# Fitting a minibinder to holo-[acyl-carrier-protein] synthase

Our starting design is a 68-residue minibinder that lays two helices across the strands of its target, holo-[acyl-carrier-protein] synthase from Candidatus Woesebacteria bacterium RBG_13_34_9.

The target: MQIKIGVDIVYIPKFERSIKRGGKSFLRRIFNESELKSLDIFHLAGIFAVKEAIMKTSLVPTGEWKIIEVKYKKSGKPFIALSNTLLLKIQNVDVSISHDGEYALASALVIFKNKAS

The starting binder: DILDSSDARSRIKQIAKQLKKLKKAAQDGGFTTEDIKKAIKESLRKNLKGSNKSIEKLADAIVKVIKK

Predicted starting complex, target first:
């Protein structure tokens, strides 16, 4: 098994300017419909940060934003919904999102399986 | 340097806290503390745009928190 860790920090005002420049096209490229139920900028920046962190683990190719779906447990804890194909590659995935001032912070940990027989 | 400001210390602590929570998942998977430290340092060098000194300082601070 291999372990990979990804970390990302998003400056929220810069992220907001990217939304203003790109509009709905930018949002649709990055976010799944389920993730757009709230348009709160801190919420969206957190989701963006965790998607960046996941890509940095190499679980998902860079730029394939919508393969990653961020969901929330009743506790408010974020988790990653993955396709069955991706689930076969991993032993575990865990993520964390937090905010500090005008920053969204995310970390991801992925444990990849050994090759299946 | 982003890592030397007073605001940066709070962000560093938050990332270390996040990684400490994720460390338990790694340990349950049978990974050593050394495996986790290596993965953290690799991630920080790859992903943060800071000086090499600032990235090493952040990695060492995170590893110190994780050891607790």
């Amino acid at each position: 098994m291999q372990i990979k860790i990804g970390v990302d920090i998003v400056y929220i005002p810069k992220f907001e300017r990217s939304i203003k420049r790109g509009g709905k096209s930018f949002l649709r490229r990055i976010f799944n419909e389920s993730e757009l139920k709230s348009l709160d900028i801190f919420h969206l920046a957190g989701i963006f940060a965790v998607k960046e962190a996941i890509m940095k683990t190499s679980l998902v190719p860079t730029g394939e934003w919508k393969i990653i779906e961020v969901k929330y447990k009743k506790s408010g804890k974020p988790f990653i919904a993955l396709s069955n194909t991706l689930l076969l590659k991993i032993q575990n995935v865990d993520v964390s999102i937090s905010h500090d001032g005008e920053y969204a912070l995310a970390s991801a940990l992925v444990i990849f399986k050994n090759k299946a027989s | 340097d982003i890592l030397d400001s007073s605001d940066a210390r709070s962000r560093i602590k938050q990332i270390a806290k996040q990684l400490k929570k994720l460390k338990k998942a790694a340990q349950d998977g049978g990974f050593t503390t050394e495996d986790i430290k290596k993965a953290i340092k690799e991630s920080l060098r790859k992903n943060l745009k800071g000086s090499n000194k600032s990235i090493e300082k952040l990695a060492d601070a995170i590893v110190k928190v994780i050891k607790k």

Nothing here is measured in a lab: every structure is predicted, and each effect is judged from the modelled interface.

On the binder's first helix, Q18 hydrogen-bonds to target S98 and S107 and the nearby backbone, with I15, L19 and L22 making hydrophobic contacts on either side. The binder's loop residue F31 covers the target's N-terminus, and the second helix runs along target I5. We compare each mutation with the current lead, initially this design.

## Trial 1: A39H

We begin on the second helix, where A39 rests against target I5. A39H leaves the binder a much weaker one in the prediction, and the model cannot place it reliably. Histidine's ring probably needs more room than this spot offers, so we keep alanine.

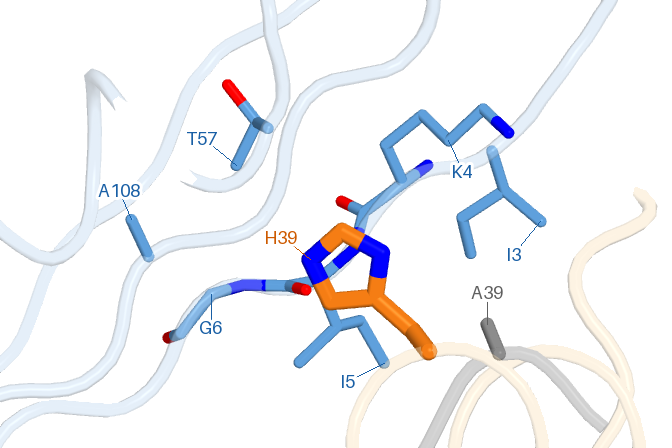
A39H overlaid on the earlier pose near target I3, K4 and I5, with the old side chain gray, the new one orange and the target's residues blue. Dashes in these pictures mark polar contacts in a single prediction; the text follows the consensus of the predictions, so the two can differ.

## Trial 2: L22N

L22, on the first helix, lies across target D94, V95, S107, A108 and L109. The computed verdict on L22N is sharply reduced binding, with no dependable docking position. A polar amide is presumably a poor substitute for leucine on this patch. Leucine stays.

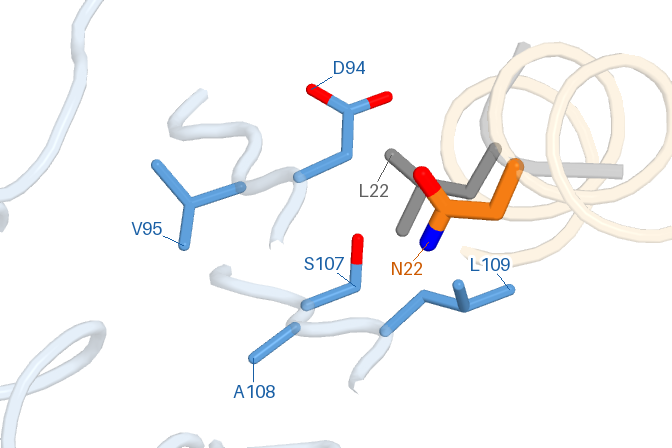
L22N with target D94, V95, S107, A108 and L109.

## Trial 3: A25L

One turn along, A25 only grazes target N92, D94 and I111. The A25L variant is predicted to bind more avidly than the current lead. Leucine settles against target N92, V93, D94 and L109, and binder L19 now reaches target I5. The longer side chain seems to fill space that alanine leaves empty, and we carry A25L forward.

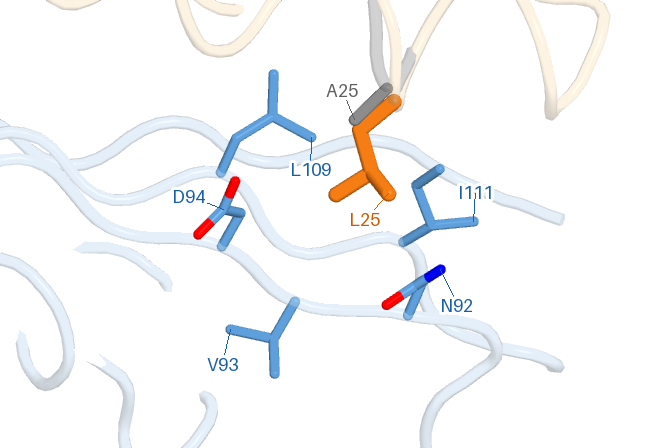
A25L with target N92, V93, D94, L109 and I111.

## Trial 4: I2F

In the binder's N-terminal loop, I2 leans on target I9. Set against the current lead, I2F is predicted to be equivalent. Phenylalanine only brushes that residue, while binder I15 replaces Q14 against target L105. The loop contact apparently matters little, and we retain isoleucine.

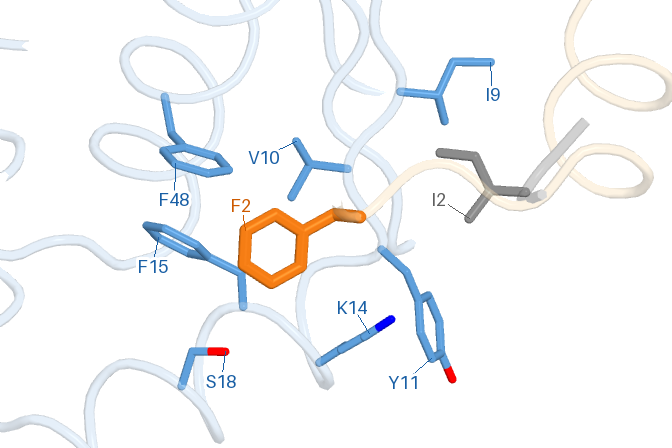
I2F near target I9, Y11 and F15, with the old binder overlaid on the new pose.

## Trial 5: A39H

Now we try A39H in the design carrying L25, where A39 touches both target I3 and I5. With histidine, the modelled complex seems far more loosely bound, and its geometry is again uncertain. The gain at position 25 does not offset the likely crowding, so alanine remains.

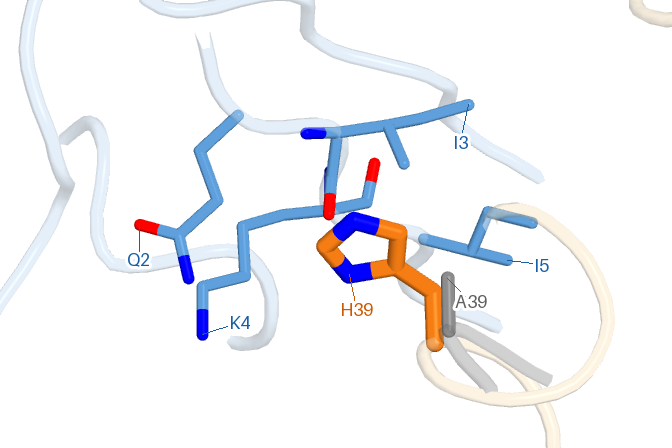
A39H overlaid on the earlier pose beside target Q2, I3, K4 and I5.

## Trial 6: A39I

A39I offers a hydrophobic side chain to those same target isoleucines, I3 and I5. Once it is in place, the binder is expected to bind far more loosely, and no convincing arrangement emerges. Isoleucine suits its neighbors chemically, which points to size as the problem. The lead is unchanged.

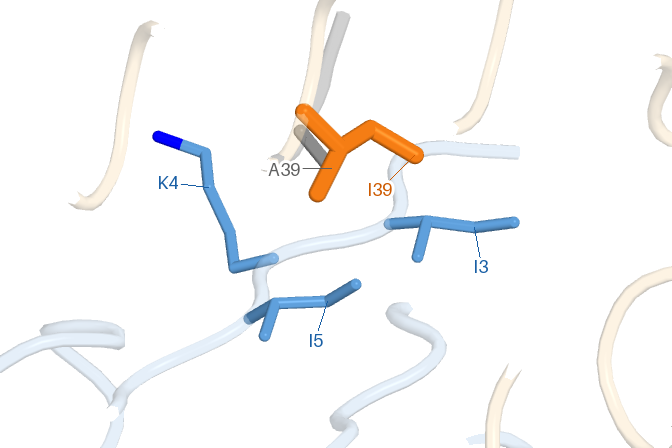
A39I with target I3, K4 and I5.

## Trial 7: K21R

Back on the first helix, K21 makes only glancing contact with target S96. K21R leaves us an equally good binder, by prediction. Arginine is just as marginal there, and binder L19 loses touch with target I5. Swapping positive charges at the interface's edge plausibly changes little, and we keep lysine.

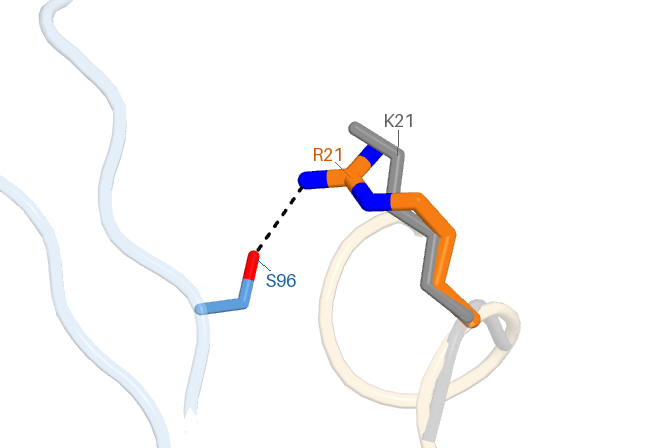
K21R beside target S96.

## Trial 8: L25F

L25F puts an aromatic ring where leucine meets target N92, V93, D94 and L109. The predicted verdict is reduced binding. Phenylalanine keeps those partners and adds target I111, and binder A26 gains target L109. However, binder L19 comes away from target I5 and S107, and binder R11 from target I9. The ring may prop the helix out of position, so leucine stays.

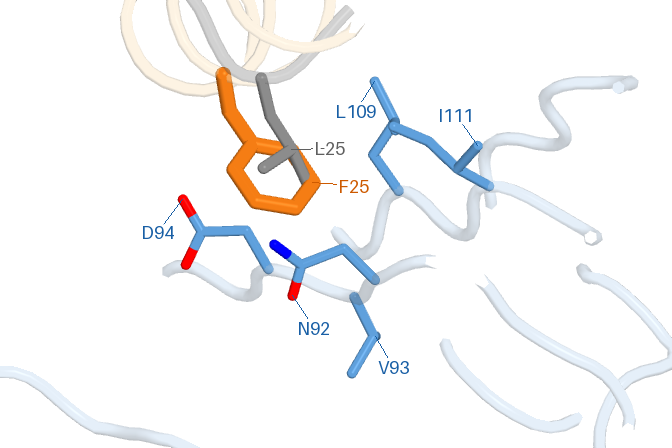
L25F with target N92, V93, D94, L109 and I111.

## Trial 9: L19K

L19 sits on the first helix against target I5 and S107. The L19K variant is expected to bind far less avidly than the current lead, and the model finds no trustworthy placement. Lysine probably gives up hydrophobic contact while burying a charge. We set it aside.

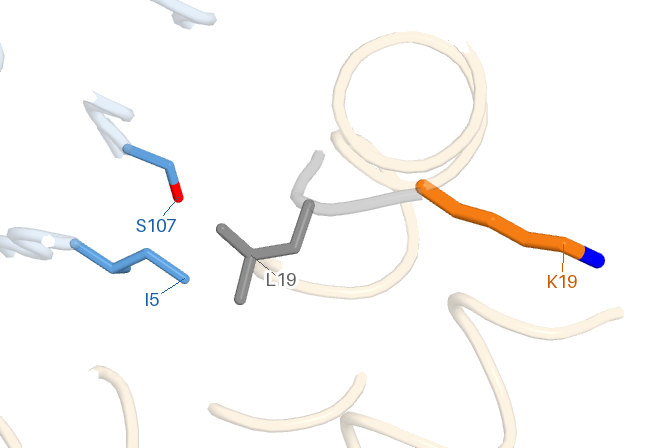
L19K overlaid on the earlier pose near target I5 and S107.

## Trial 10: R11Y

Early in the first helix, R11 lies along target I9, Y103 and L105. R11Y and the current lead come out equivalent in predicted binding. Tyrosine keeps the same partners and binder I15 gains target L105, but binder S10 and Q14 let go of target D100, and Q14 also leaves target L105. Covering this surface seems to matter more than charge. We stay with arginine.

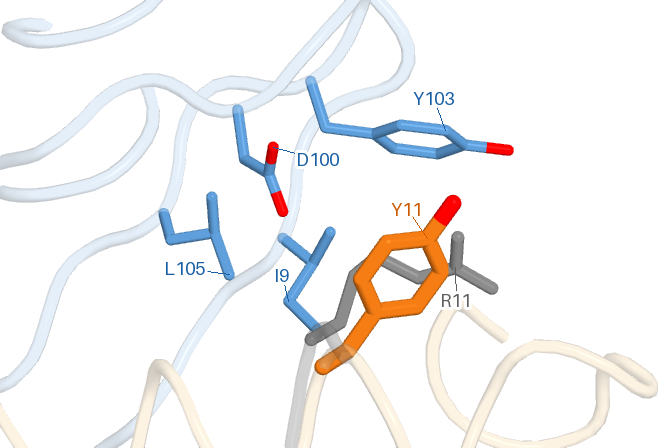
R11Y with target I9, D100, Y103 and L105.

## Trial 11: S10V

Next door, binder S10 hydrogen-bonds to target D100. With S10V, the modelled complex seems just as tightly bound. Valine cannot make that bond and merely skims the aspartate, while binder I15 again replaces Q14 at target L105. The hydrogen bond may be worth little because water competes for it. The lead keeps serine.

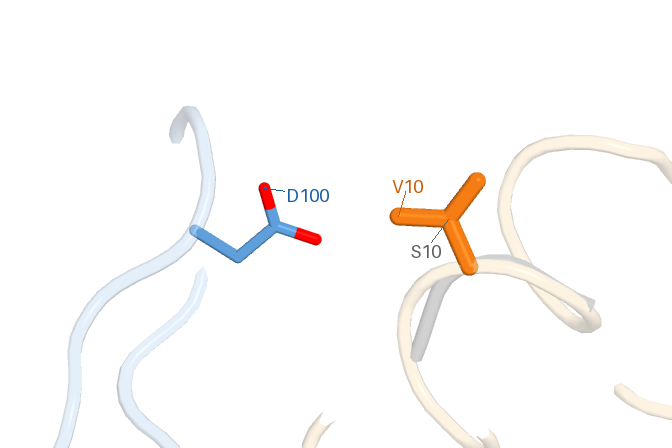
S10V beside target D100.

## Trial 12: A39R

A39R brings a long, flexible, charged side chain to alanine's place against target I3 and I5. Once arginine goes in, the binder is predicted to hold far more loosely, with no well-defined bound position. Histidine, isoleucine and arginine differ in chemistry but all outsize alanine, which suggests a tight space. Alanine stays.

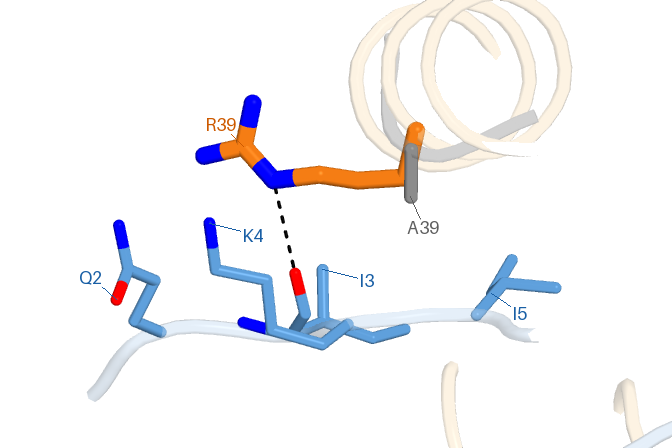
A39R with target Q2, I3, K4 and I5.

## Trial 13: L19T

L19T places a short, polar residue where leucine contacts target I5 and S107. It leaves the binder much weaker in the model. Threonine scarcely reaches target S107 and misses I5. Binder I40 picks up target I5, but binder R11 loses target I9 and L105. Taken with lysine, this suggests a need for both reach and hydrophobicity, so we keep L19.

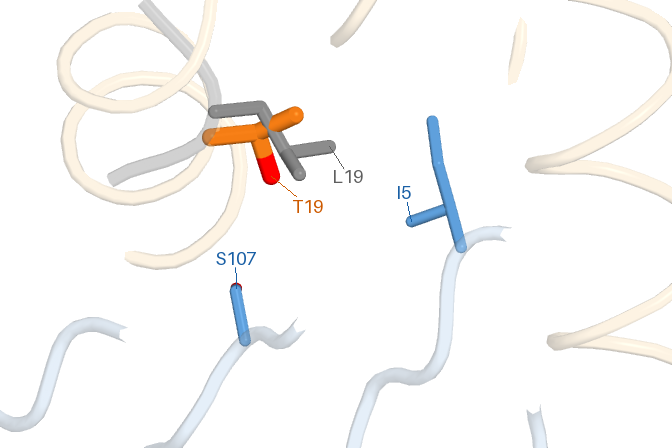
L19T with target I5 and S107.

## Trial 14: L22V

L22V shortens the hydrophobic side chain spanning target D94, V95 and S107 through L109. The computed verdict is greatly reduced binding. Valine retains only target L109. Binder L25 loses target V93 and binder S43 stops nestling against target I5, though binder K46 gains target K56. Asparagine has roughly the length and valine the hydrophobicity, but the site appears to need both. L22 remains.

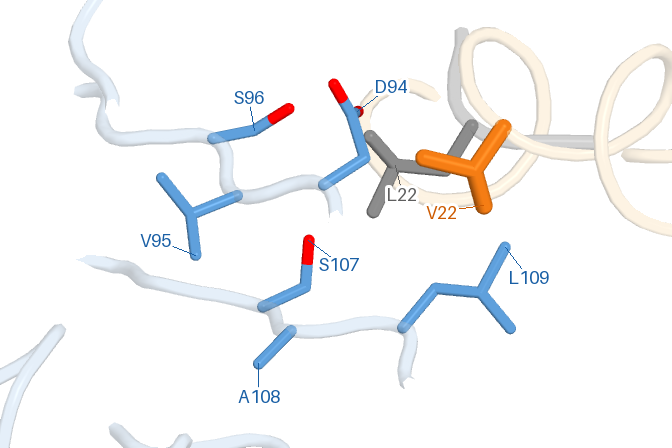
L22V with target D94, V95, S96, S107, A108 and L109.

## Trial 15: A26S

On the first helix, A26 lightly touches target I3, L109 and I111. The A26S variant is predicted to bind much less avidly than the current lead, and its docking becomes uncertain. Such light contacts hardly explain this, though a hydroxyl may be costly among hydrophobic neighbors. We keep alanine.

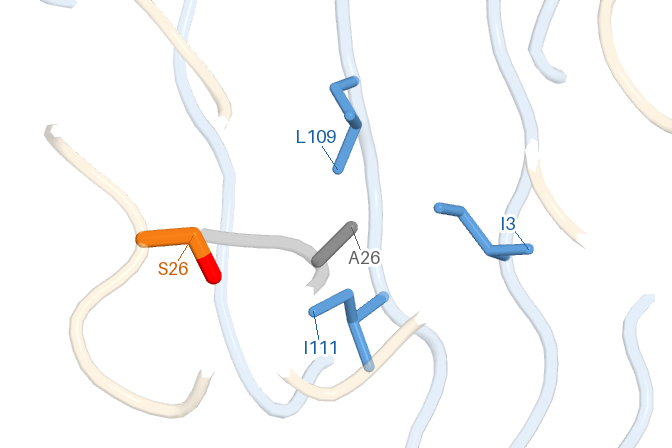
A26S overlaid on the earlier pose near target I3, L109 and I111.

## Trial 16: I36A

I36, on the second helix, makes only faint contact with target I3 and I5. Against the current lead, I36A is predicted to be far weaker, and the model settles on no reliable complex. The target contacts don't account for that; isoleucine may help hold the binder's own helices together. It stays.

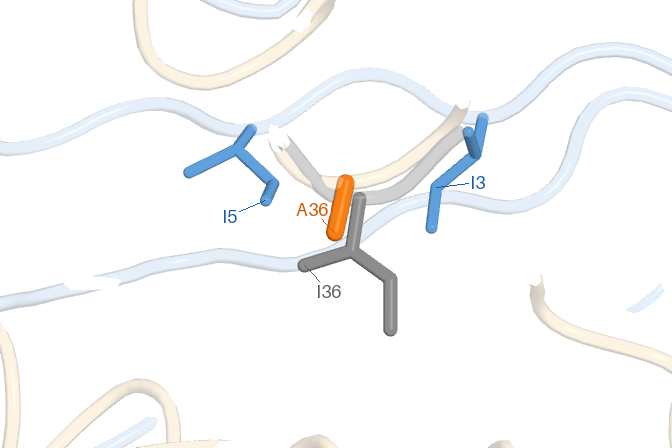
I36A overlaid on the earlier pose near target I3 and I5.

## Trial 17: D35W

Its neighbor D35 just brushes target I3. With D35W, the computed complex seems far more loosely bound and cannot be positioned with confidence. The original contact offers little explanation, although tryptophan may crowd the target's N-terminus. We retain aspartate.

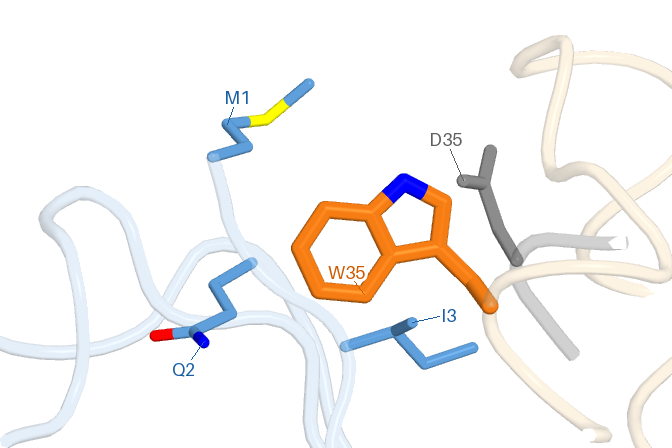
D35W overlaid on the earlier pose near target M1, Q2 and I3.

## Trial 18: S43A

Further along the second helix, S43 touches target I5 and hydrogen-bonds to the backbone of target I5 and V7. Once S43A is introduced, the binder is predicted to bind more tightly. Alanine gives up those bonds but stays against target I5, and binder I15 replaces Q14 at target L105. Perhaps the hydroxyl's bonds do not repay the cost of shedding its water, or alanine steadies the helix. We carry S43A forward.

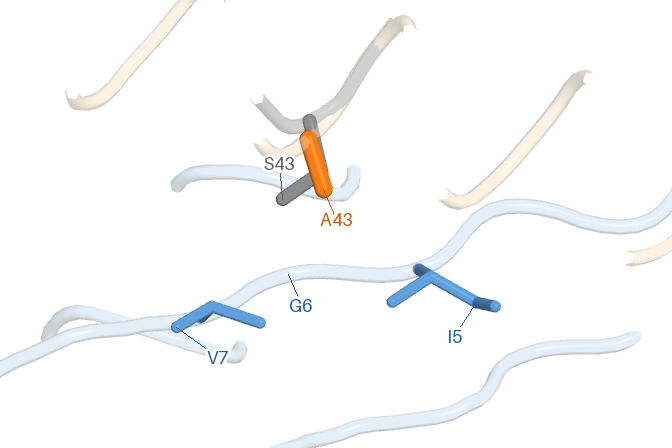
S43A with target I5, G6 and V7.

## Trial 19: I2F

We try I2F in the design carrying L25 and A43, where the loop's isoleucine still meets target I9. It leaves the binder equally good in the prediction. Phenylalanine makes no lasting contact with the target, while binder N47 comes to rest against target K56. The loop contact again looks dispensable, and the lead stands.

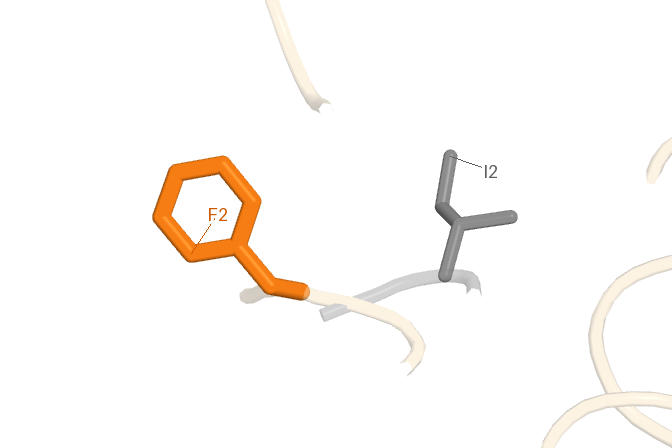
I2F, with the old binder overlaid on the new pose and no target residue near enough to draw.

## What this target wants

The best design overall combines A25L and S43A, and is predicted to bind far better than the start, with a confidently modelled interface.

Its sequence: DILDSSDARSRIKQIAKQLKKLKKLAQDGGFTTEDIKKAIKEALRKNLKGSNKSIEKLADAIVKVIKK

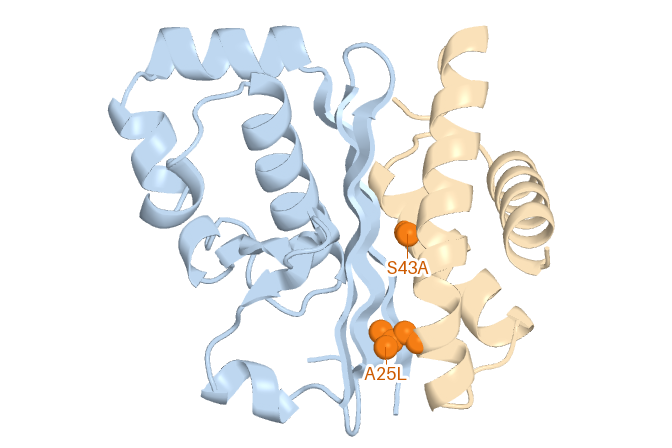
The whole final complex, with the target pale blue, the binder pale orange and the changed side chains as orange spheres.

On the binder's first helix, the predictions favor leucine at 19, 22 and 25, covering target I5 and the strands around V93, V95 and L109. They disfavor polar or shorter replacements at 19 and 22, and phenylalanine at 25. Position 26 does better with alanine than serine.

On the second helix, they favor alanine at 39 and 43, close against target I5, along with the original D35 and I36. Binder positions 2, 10, 11 and 21 tolerate the substitutions tried without predicted gain.

Binder Q18 keeps its hydrogen bonds, and F31 its hold on the target's N-terminus. In the final model, binder E42 forms a salt bridge with target K4, binder K46 and N47 hydrogen-bond to target K56, and N47 also bonds to the backbone of target V7. None of these is tested by mutation, so their importance is inferred from structure alone.

Above all, the predictions favor hydrophobic side chains sized to their space: leucine where the binder must reach the strands, and alanine where it already lies close. Avoid bulk at 39 and added polarity in that hydrophobic center, and don't assume that a light contact is free to change.